# Side-chain swaps in a minibinder against heme oxygenase

The target was the biliverdin-producing heme oxygenase of *Sulfuricurvum* sp.

Target sequence: MASLQQTLFSETRPLHQRIEDNPFMHAIINNESLDEPYRWLLGNLALFSRSGEKKLLSVLGDSYGFEMSQRCRIHLLQDDLMDLGITLEPTDTEYFEDFDTLGKAIGLLYVLEGSRKGGAFLSALLEKKAPHLPMRYLKGYGENTEMQWINFIDLLEQHNNEPIRQEIVTGAVRAFEILEEIFHDTE

Starting binder: LFSNVNLDGLSDEEIELAYKLFASEISKFGIVDPKIMEAIFEKVVRLVSGEDDDDDDDDGVSLFLI

Structure prediction before any mutation:
């Protein structure tokens, strides 16, 4: 039986590829100025992360071993935006209204925790290319990022059984689709 | 396996970063297929080196960042 990690990789791969086709990744690949695309990236991640973390606190909290009170990082993103001179407006959009089941919430958390790994990847790259950018959010858990990922994957795999396994996949795919919509709405 | 990946233009620090970033991607996605591993390593090396990559072919690999 395939792991949930491997299934989620294969099921979300096309969405990952589409989400990578964005102004920030374009600027990295072409060695262009990163200041404006980074502002775009953090602004959109703030929309996704604020709504996502709020939903996950409501559905998961510190239950099931996920310890959401220790996983929220939106305050770091807000500090980075402040350093960039951006005021994050209150949003009235509830992106994750449909995510009230355990399975869909775990799927959303997979996307958020994966973005912690992705953020750490980006911050290591940006330390050389653009060290002036504020990277509190991208650095995520700092030196604990790999450990937190391994712990999350262990918890994820405890739910590798139907019907919750399929709900998790559905939630992760939907969360990526929502992120894609956020990226398109603000380009 | 990584015979297609040119490291000649990278400093020792850049090579070390490339392996660190490659390992991070493998861990994130639980990748075990050697062909996918090689494609990821090649893309990581290109990002670290700053070389433009005009090859937009989808070889089943994306770097993934979110």

None of these binders was made or assayed; all structures and effects on binding are predictions.

## The C-terminal loop and the patch around target Phe121

Glu25→Gln in binder helix 1, with Leu65→Phe in the C-terminal loop, was predicted to destabilize the complex relative to the starting design. Both old side chains had rested against target Phe121. Gln25 only grazed that ring, and Phe65 left it while keeping target Met25 and Leu122. Binder Leu47 lost the ring too, so poorer coverage of this hydrophobic patch may have been the cost.

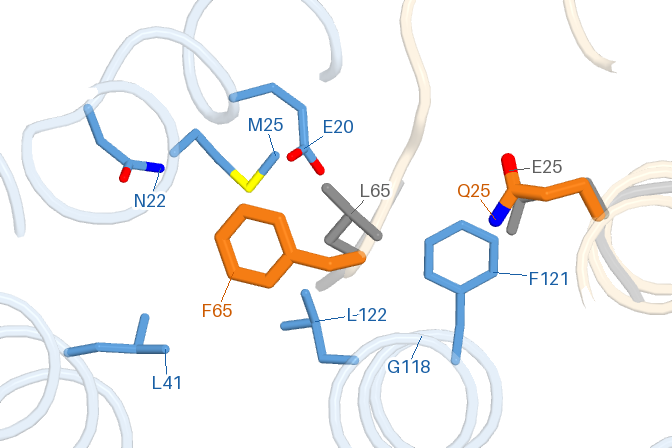
Leu65→Phe and Glu25→Gln, with old side chains gray, new ones orange, and target residues, including Glu20, Met25 and Phe121, blue. In every panel, a dashed line is a polar contact in that particular model; the text goes by what most predictions agree on, which may be fewer bonds.

With the starting design still the current lead, the loop swap Phe64→Tyr was expected to hurt. Phe64 had lain against target His16 and Glu20. Tyr64 sat against target Phe9, Arg13 and His16 and hydrogen-bonded to Arg13. Backbone bonds from binder positions 63 and 64 to target Glu20 gave way to one from Ile66, suggesting that the added hydroxyl drew this loop into a less favorable position.

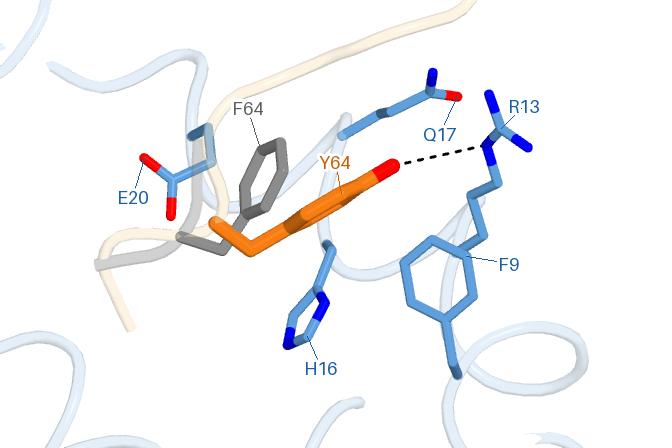
Phe64→Tyr among target Phe9, Arg13, His16 and Glu20.

The modelled interaction got weaker when Glu25→Gln was paired with Glu38→Leu in helix 2. Position 38 had no lasting target contact in either form, and Gln25 still met target Phe121. However, binder Val44 lost that ring, and Phe64 lost its backbone bond to target Glu20. Both swaps removed a negative charge, but their own contacts did not explain the result.

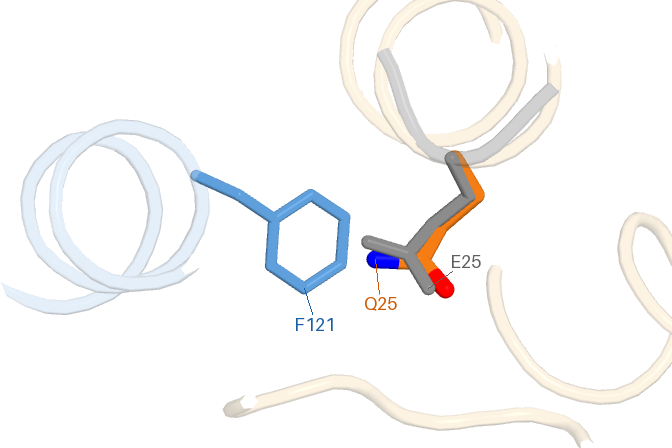
Glu25→Gln beside target Phe121.

Glu25→Lys with Leu65→Val was predicted to be strongly deleterious. The binder could no longer be placed reliably, leaving its new contacts unknown. Both original residues had touched target Phe121, so either the charge reversal or valine's shorter reach could have disturbed that patch.

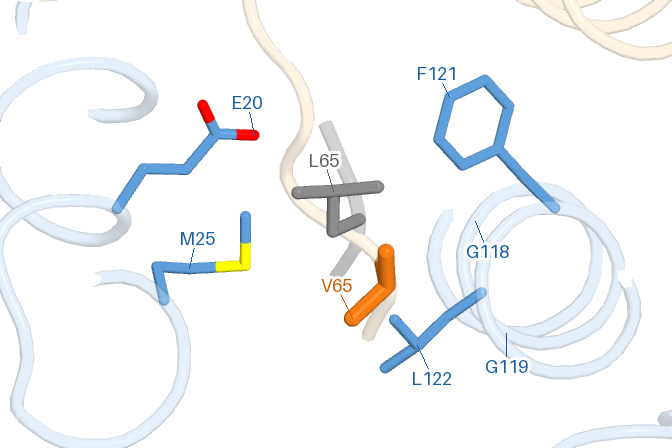
Leu65→Val with target Met25, Phe121 and Leu122.

Leu65→Tyr alone was expected to hurt badly. Leucine had nestled among target Met25, Phe121 and Leu122, whereas tyrosine kept only Met25 and leaned against target Glu20. A hydroxyl is costly to bury without a hydrogen-bond partner, which may have kept the ring out of this nonpolar site.

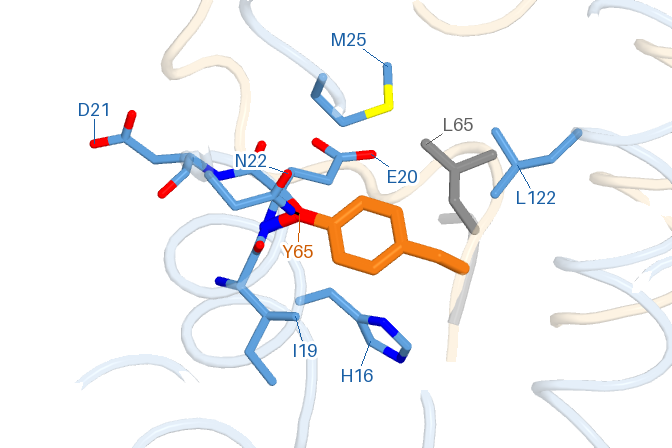
Leu65→Tyr near target Glu20, Met25 and Leu122.

Next door, Phe64→Lys was predicted to destabilize the complex greatly. No dependable binding arrangement emerged. A flexible, charged chain probably could not replace the flat surface that phenylalanine had offered target His16 and Glu20, despite the chance of pairing with the glutamate.

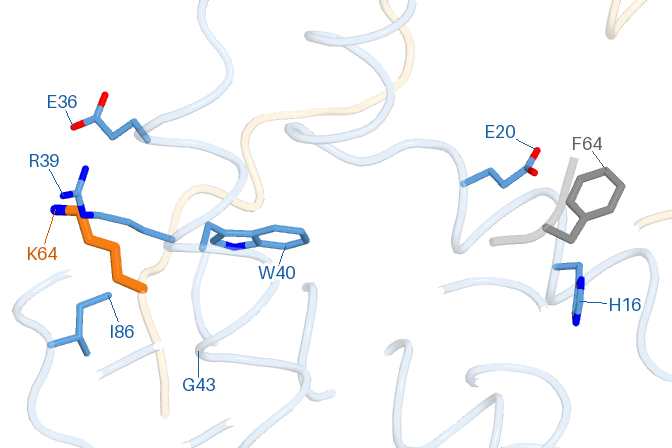
Phe64→Lys, laid onto the earlier design's pose, with target residues including His16 and Glu20.

## The binder helices and accompanying loop positions

The modelled interaction became much weaker with Ser27→Thr in helix 1 and Val44→Leu in helix 2. Thr27 kept serine's hydrogen bonds to target Gln5, Glu146 and Trp149 and added one to Lys117. Leu44 still touched target Phe121, but binder Leu47 no longer did. Extra bulk at either position may have shifted the helices, and the added hydrogen bonding did not compensate.

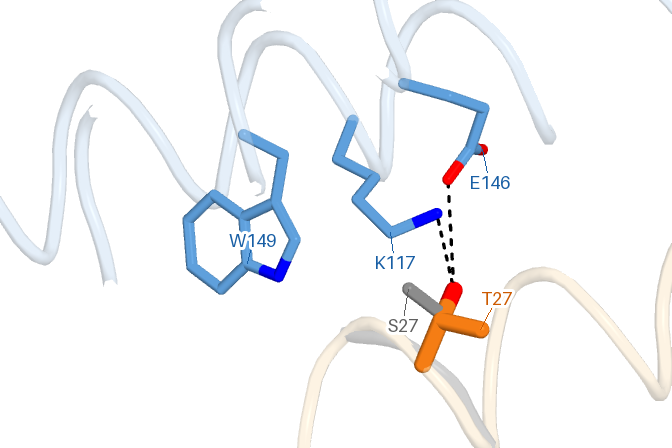
Ser27→Thr with target Lys117, Glu146 and Trp149.

A design combining Phe29→Gly, at the end of helix 1, with Gly60→Tyr in the loop was predicted to be highly deleterious. Phe29 had pressed against target Phe9 and His16, while glycine merely brushed Gln5, Gln6 and Phe9. Position 60 kept its backbone bond to target Arg13. Loss of the aromatic packing seemed the likelier cause, although neither swap was tried alone.

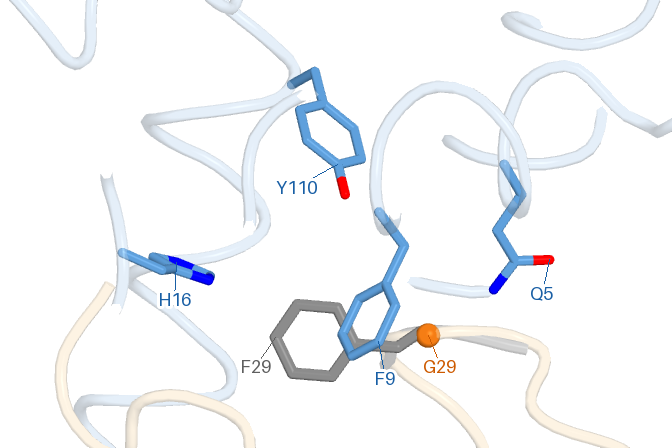
Phe29→Gly near target Gln5, Phe9 and His16.

Leu17→Gly in helix 1, together with Phe64→Leu, was expected to hurt severely. The binder had no trustworthy placement. Leu17 had only skimmed target Ala124, but glycine tends to loosen a helix, and leucine lacks the ring that position 64 had presented to target His16. Either could have contributed.

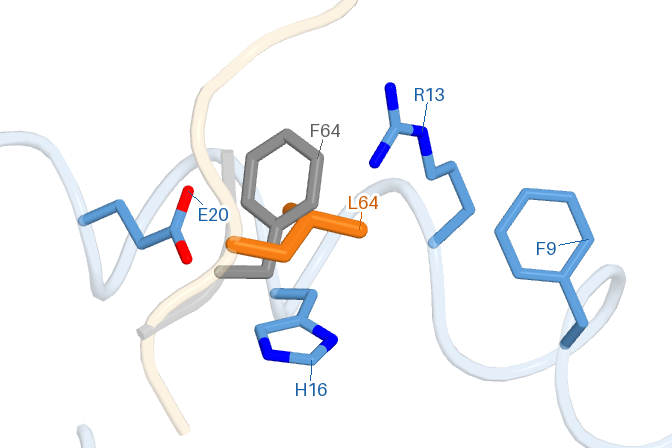
Phe64→Leu with target Phe9, Arg13, His16 and Glu20.

Leu21→Ile in helix 1 weakened the modelled interaction. Isoleucine still touched target Phe121, but binder Val44 lost that contact and Leu63 lost its backbone bond to target Glu20. Branching closer to the backbone may have altered how the helices settled around the target ring.

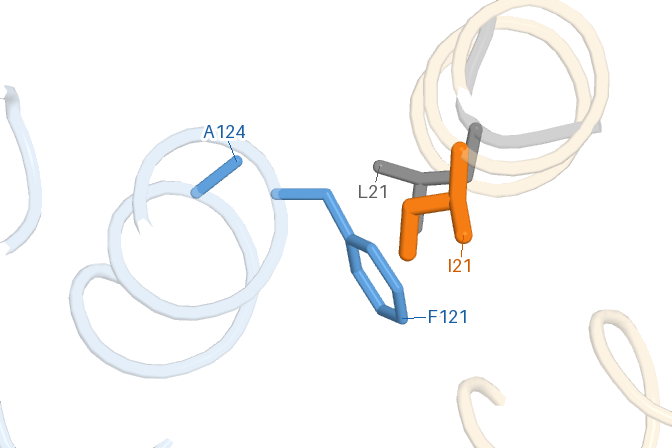
Leu21→Ile beside target Phe121 and Ala124.

At the same position, Leu21→Arg was predicted to be strongly destabilizing. No convincing bound structure was found. Leucine had helped cover target Phe121, and a long, charged side chain probably suited that hydrophobic cluster poorly.

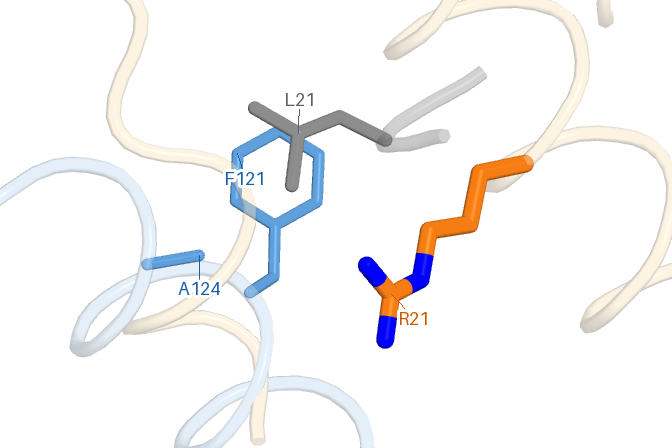
Leu21→Arg, laid onto the earlier design's pose, beside target Phe121 and Ala124.

## The end of helix 1 and the loop's aromatic positions

Lys28→Arg in helix 1, combined with Leu65→Phe, was predicted to stabilize the complex, and this design became the current lead. Like lysine, Arg28 lay along target Gly114, Lys117 and Trp149 and hydrogen-bonded to the Gly114 backbone. Phe65 kept target Phe121 and Leu122, traded Met25 for Ile29 and Leu125, and bonded through its backbone to Glu20.

The larger ring may have filled the hydrophobic site more fully. It had missed target Phe121 when paired with Glu25→Gln, so its fit appeared to depend on the rest of the binder. Neither swap was isolated, and both were carried forward.

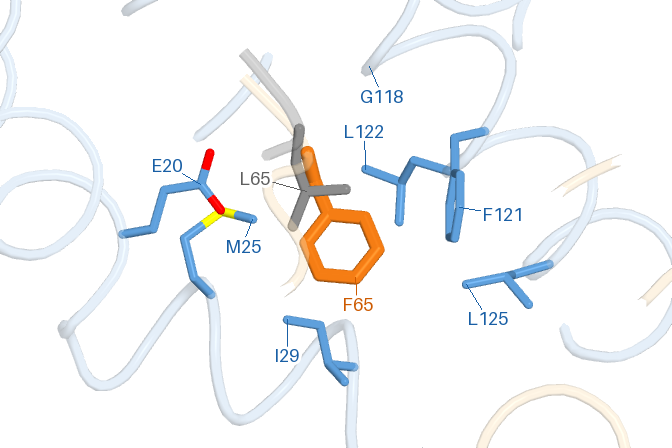
Leu65→Phe among target Met25, Ile29, Phe121, Leu122 and Leu125.

On this background, Phe64→Tyr was predicted to be beneficial and joined the current lead. Tyr64 kept the ring's contacts with target Phe9, His16, Gln17 and Glu20 and let go of Arg13. Binder Ile66 reached target Phe183, and Gly30 gained a backbone bond to target Gln6.

In the starting design, the same swap had moved the ring toward target Arg13 and away from Glu20. The loop's altered seating alongside Arg28 and Phe65 may explain the opposite outcome.

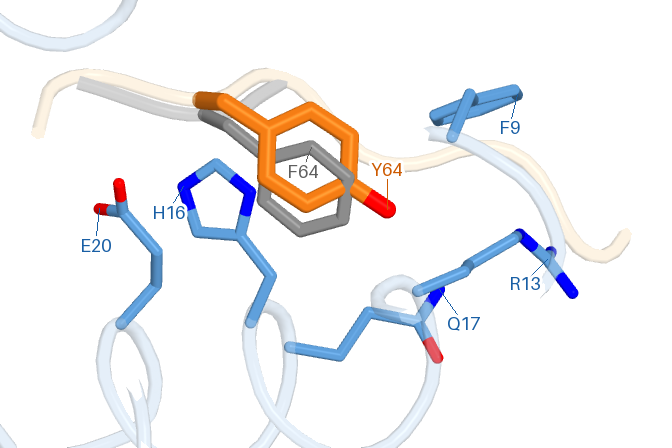
Phe64→Tyr with target Phe9, His16, Gln17 and Glu20.

Ser27→Lys with Tyr64→Trp made the modelled interaction far weaker. Lys27 lost serine's hydrogen bonds to target Glu146 and Trp149, even though its charge complemented the glutamate. Trp64 held target Phe9 and His16 but lost Gln17 and Glu20, and binder Gly60 and Ser62 lost their hydrogen bonds to the target. Either replacement may have been too large for its site.

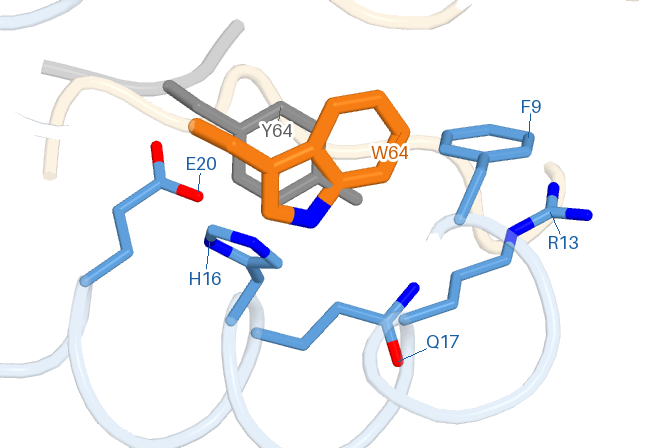
Tyr64→Trp with target Phe9, His16, Gln17 and Glu20.

## Outlying positions and polar contacts

Ile15→Thr in helix 1 was predicted to be neutral and was not kept. Neither residue made a persistent contact with the target, which probably explains why added polarity mattered little here.

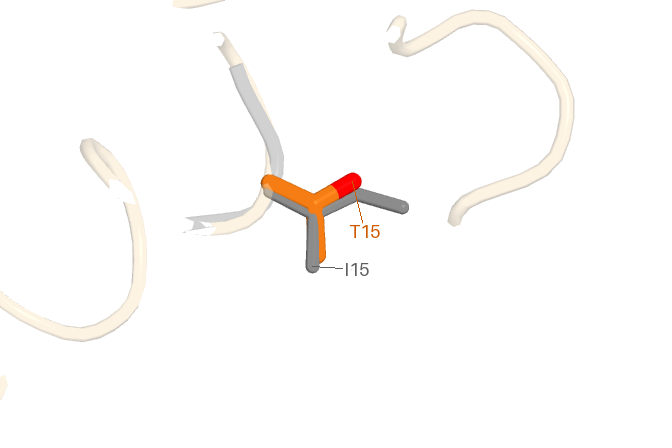
Ile15→Thr, with no target residue near enough to draw.

Asp54→Pro, in the loop's acidic stretch, left the modelled interaction about the same, and the current lead stood. Proline removes a charge and restricts the backbone, but this position did not steadily engage the target before or after.

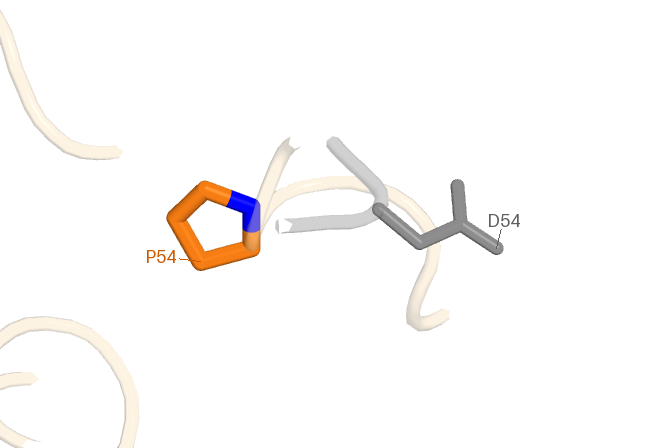
Asp54→Pro, with no target residue close enough to show.

Ser24→Lys and Phe29→Ala, both in helix 1, were together expected to hurt greatly. The design could not be positioned with any certainty. Ser24 had hydrogen-bonded to target Lys117, which another lysine might repel, and alanine lacked the ring that had met target Phe9 and His16. The two effects could not be separated.

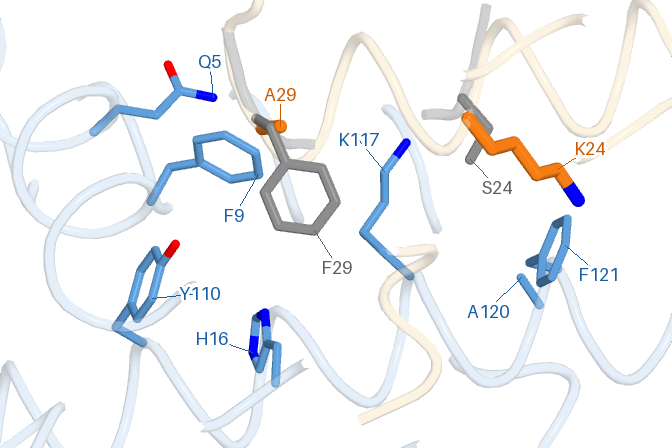
Phe29→Ala and Ser24→Lys with target Phe9, His16 and Lys117.

The loop swap Ser62→Asp was predicted to be deleterious. Aspartate preserved the hydrogen bond to target Gln17 and also nestled against it, while binder Ile31 lost target Phe9. A carboxylate is harder to strip of water than a hydroxyl, but the local contacts gave no clear explanation.

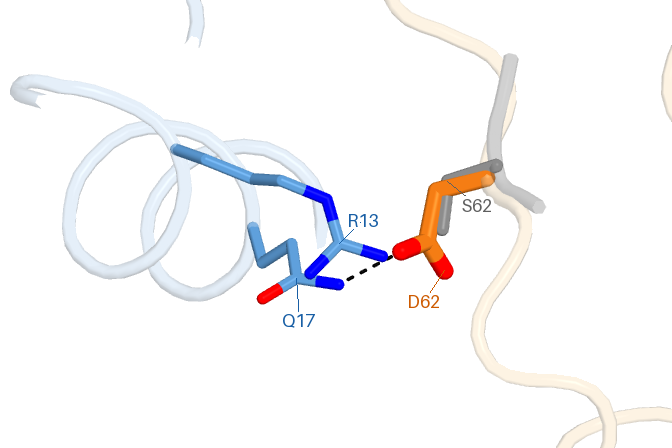
Ser62→Asp beside target Arg13 and Gln17.

## The whole interface

The best design carried Lys28→Arg, Phe64→Tyr and Leu65→Phe. Its interface was modelled with confidence, and its predicted interaction was far stronger than that of the starting design.

Final binder: LFSNVNLDGLSDEEIELAYKLFASEISRFGIVDPKIMEAIFEKVVRLVSGEDDDDDDDDGVSLYFI

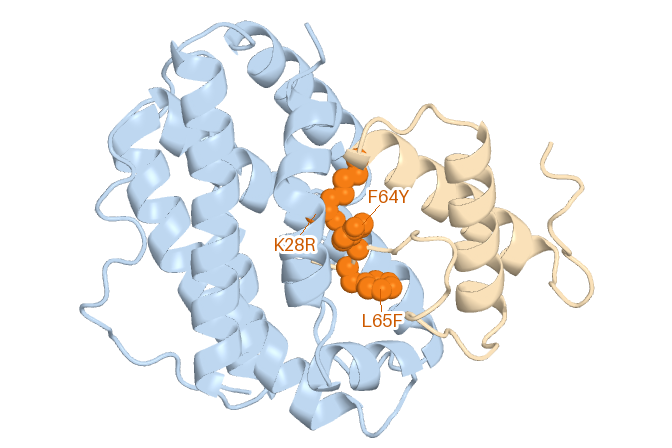
The final complex, with the target pale blue, the binder pale orange and side chains that differ from the start as orange spheres.

The predictions favored a nonpolar cover for target Phe121 and Leu125, supplied by binder Leu21, Leu47 and Phe65, with Val44 also on Phe121. Leucine did better than isoleucine or arginine at position 21. At position 65, phenylalanine was favored together with Arg28, while tyrosine fared poorly on the starting background. Every design that replaced Glu25 did worse, though each carried a second swap.

Around target Phe9 and His16, the predictions favored aromatic rings at binder positions 29 and 64. Tyrosine was preferred at 64 only once Arg28 and Phe65 were present. Designs with a tiny residue at 29, or with lysine, leucine or tryptophan at 64, were disfavored, mostly as paired swaps.

For polar contacts, they favored small hydrogen-bonding side chains: binder Ser24 to target Lys117, Ser27 to target Glu146 and Ser62 to target Gln17. The long, basic Arg28 lay along target Gly114 and Trp149, and the loop's backbone held target Glu20. Positions 15 and 54 tolerated the swaps tried. Overall, the predictions argued against enlarging these serines, removing the aromatic rings, or putting charged or polar groups at positions 21 and 65.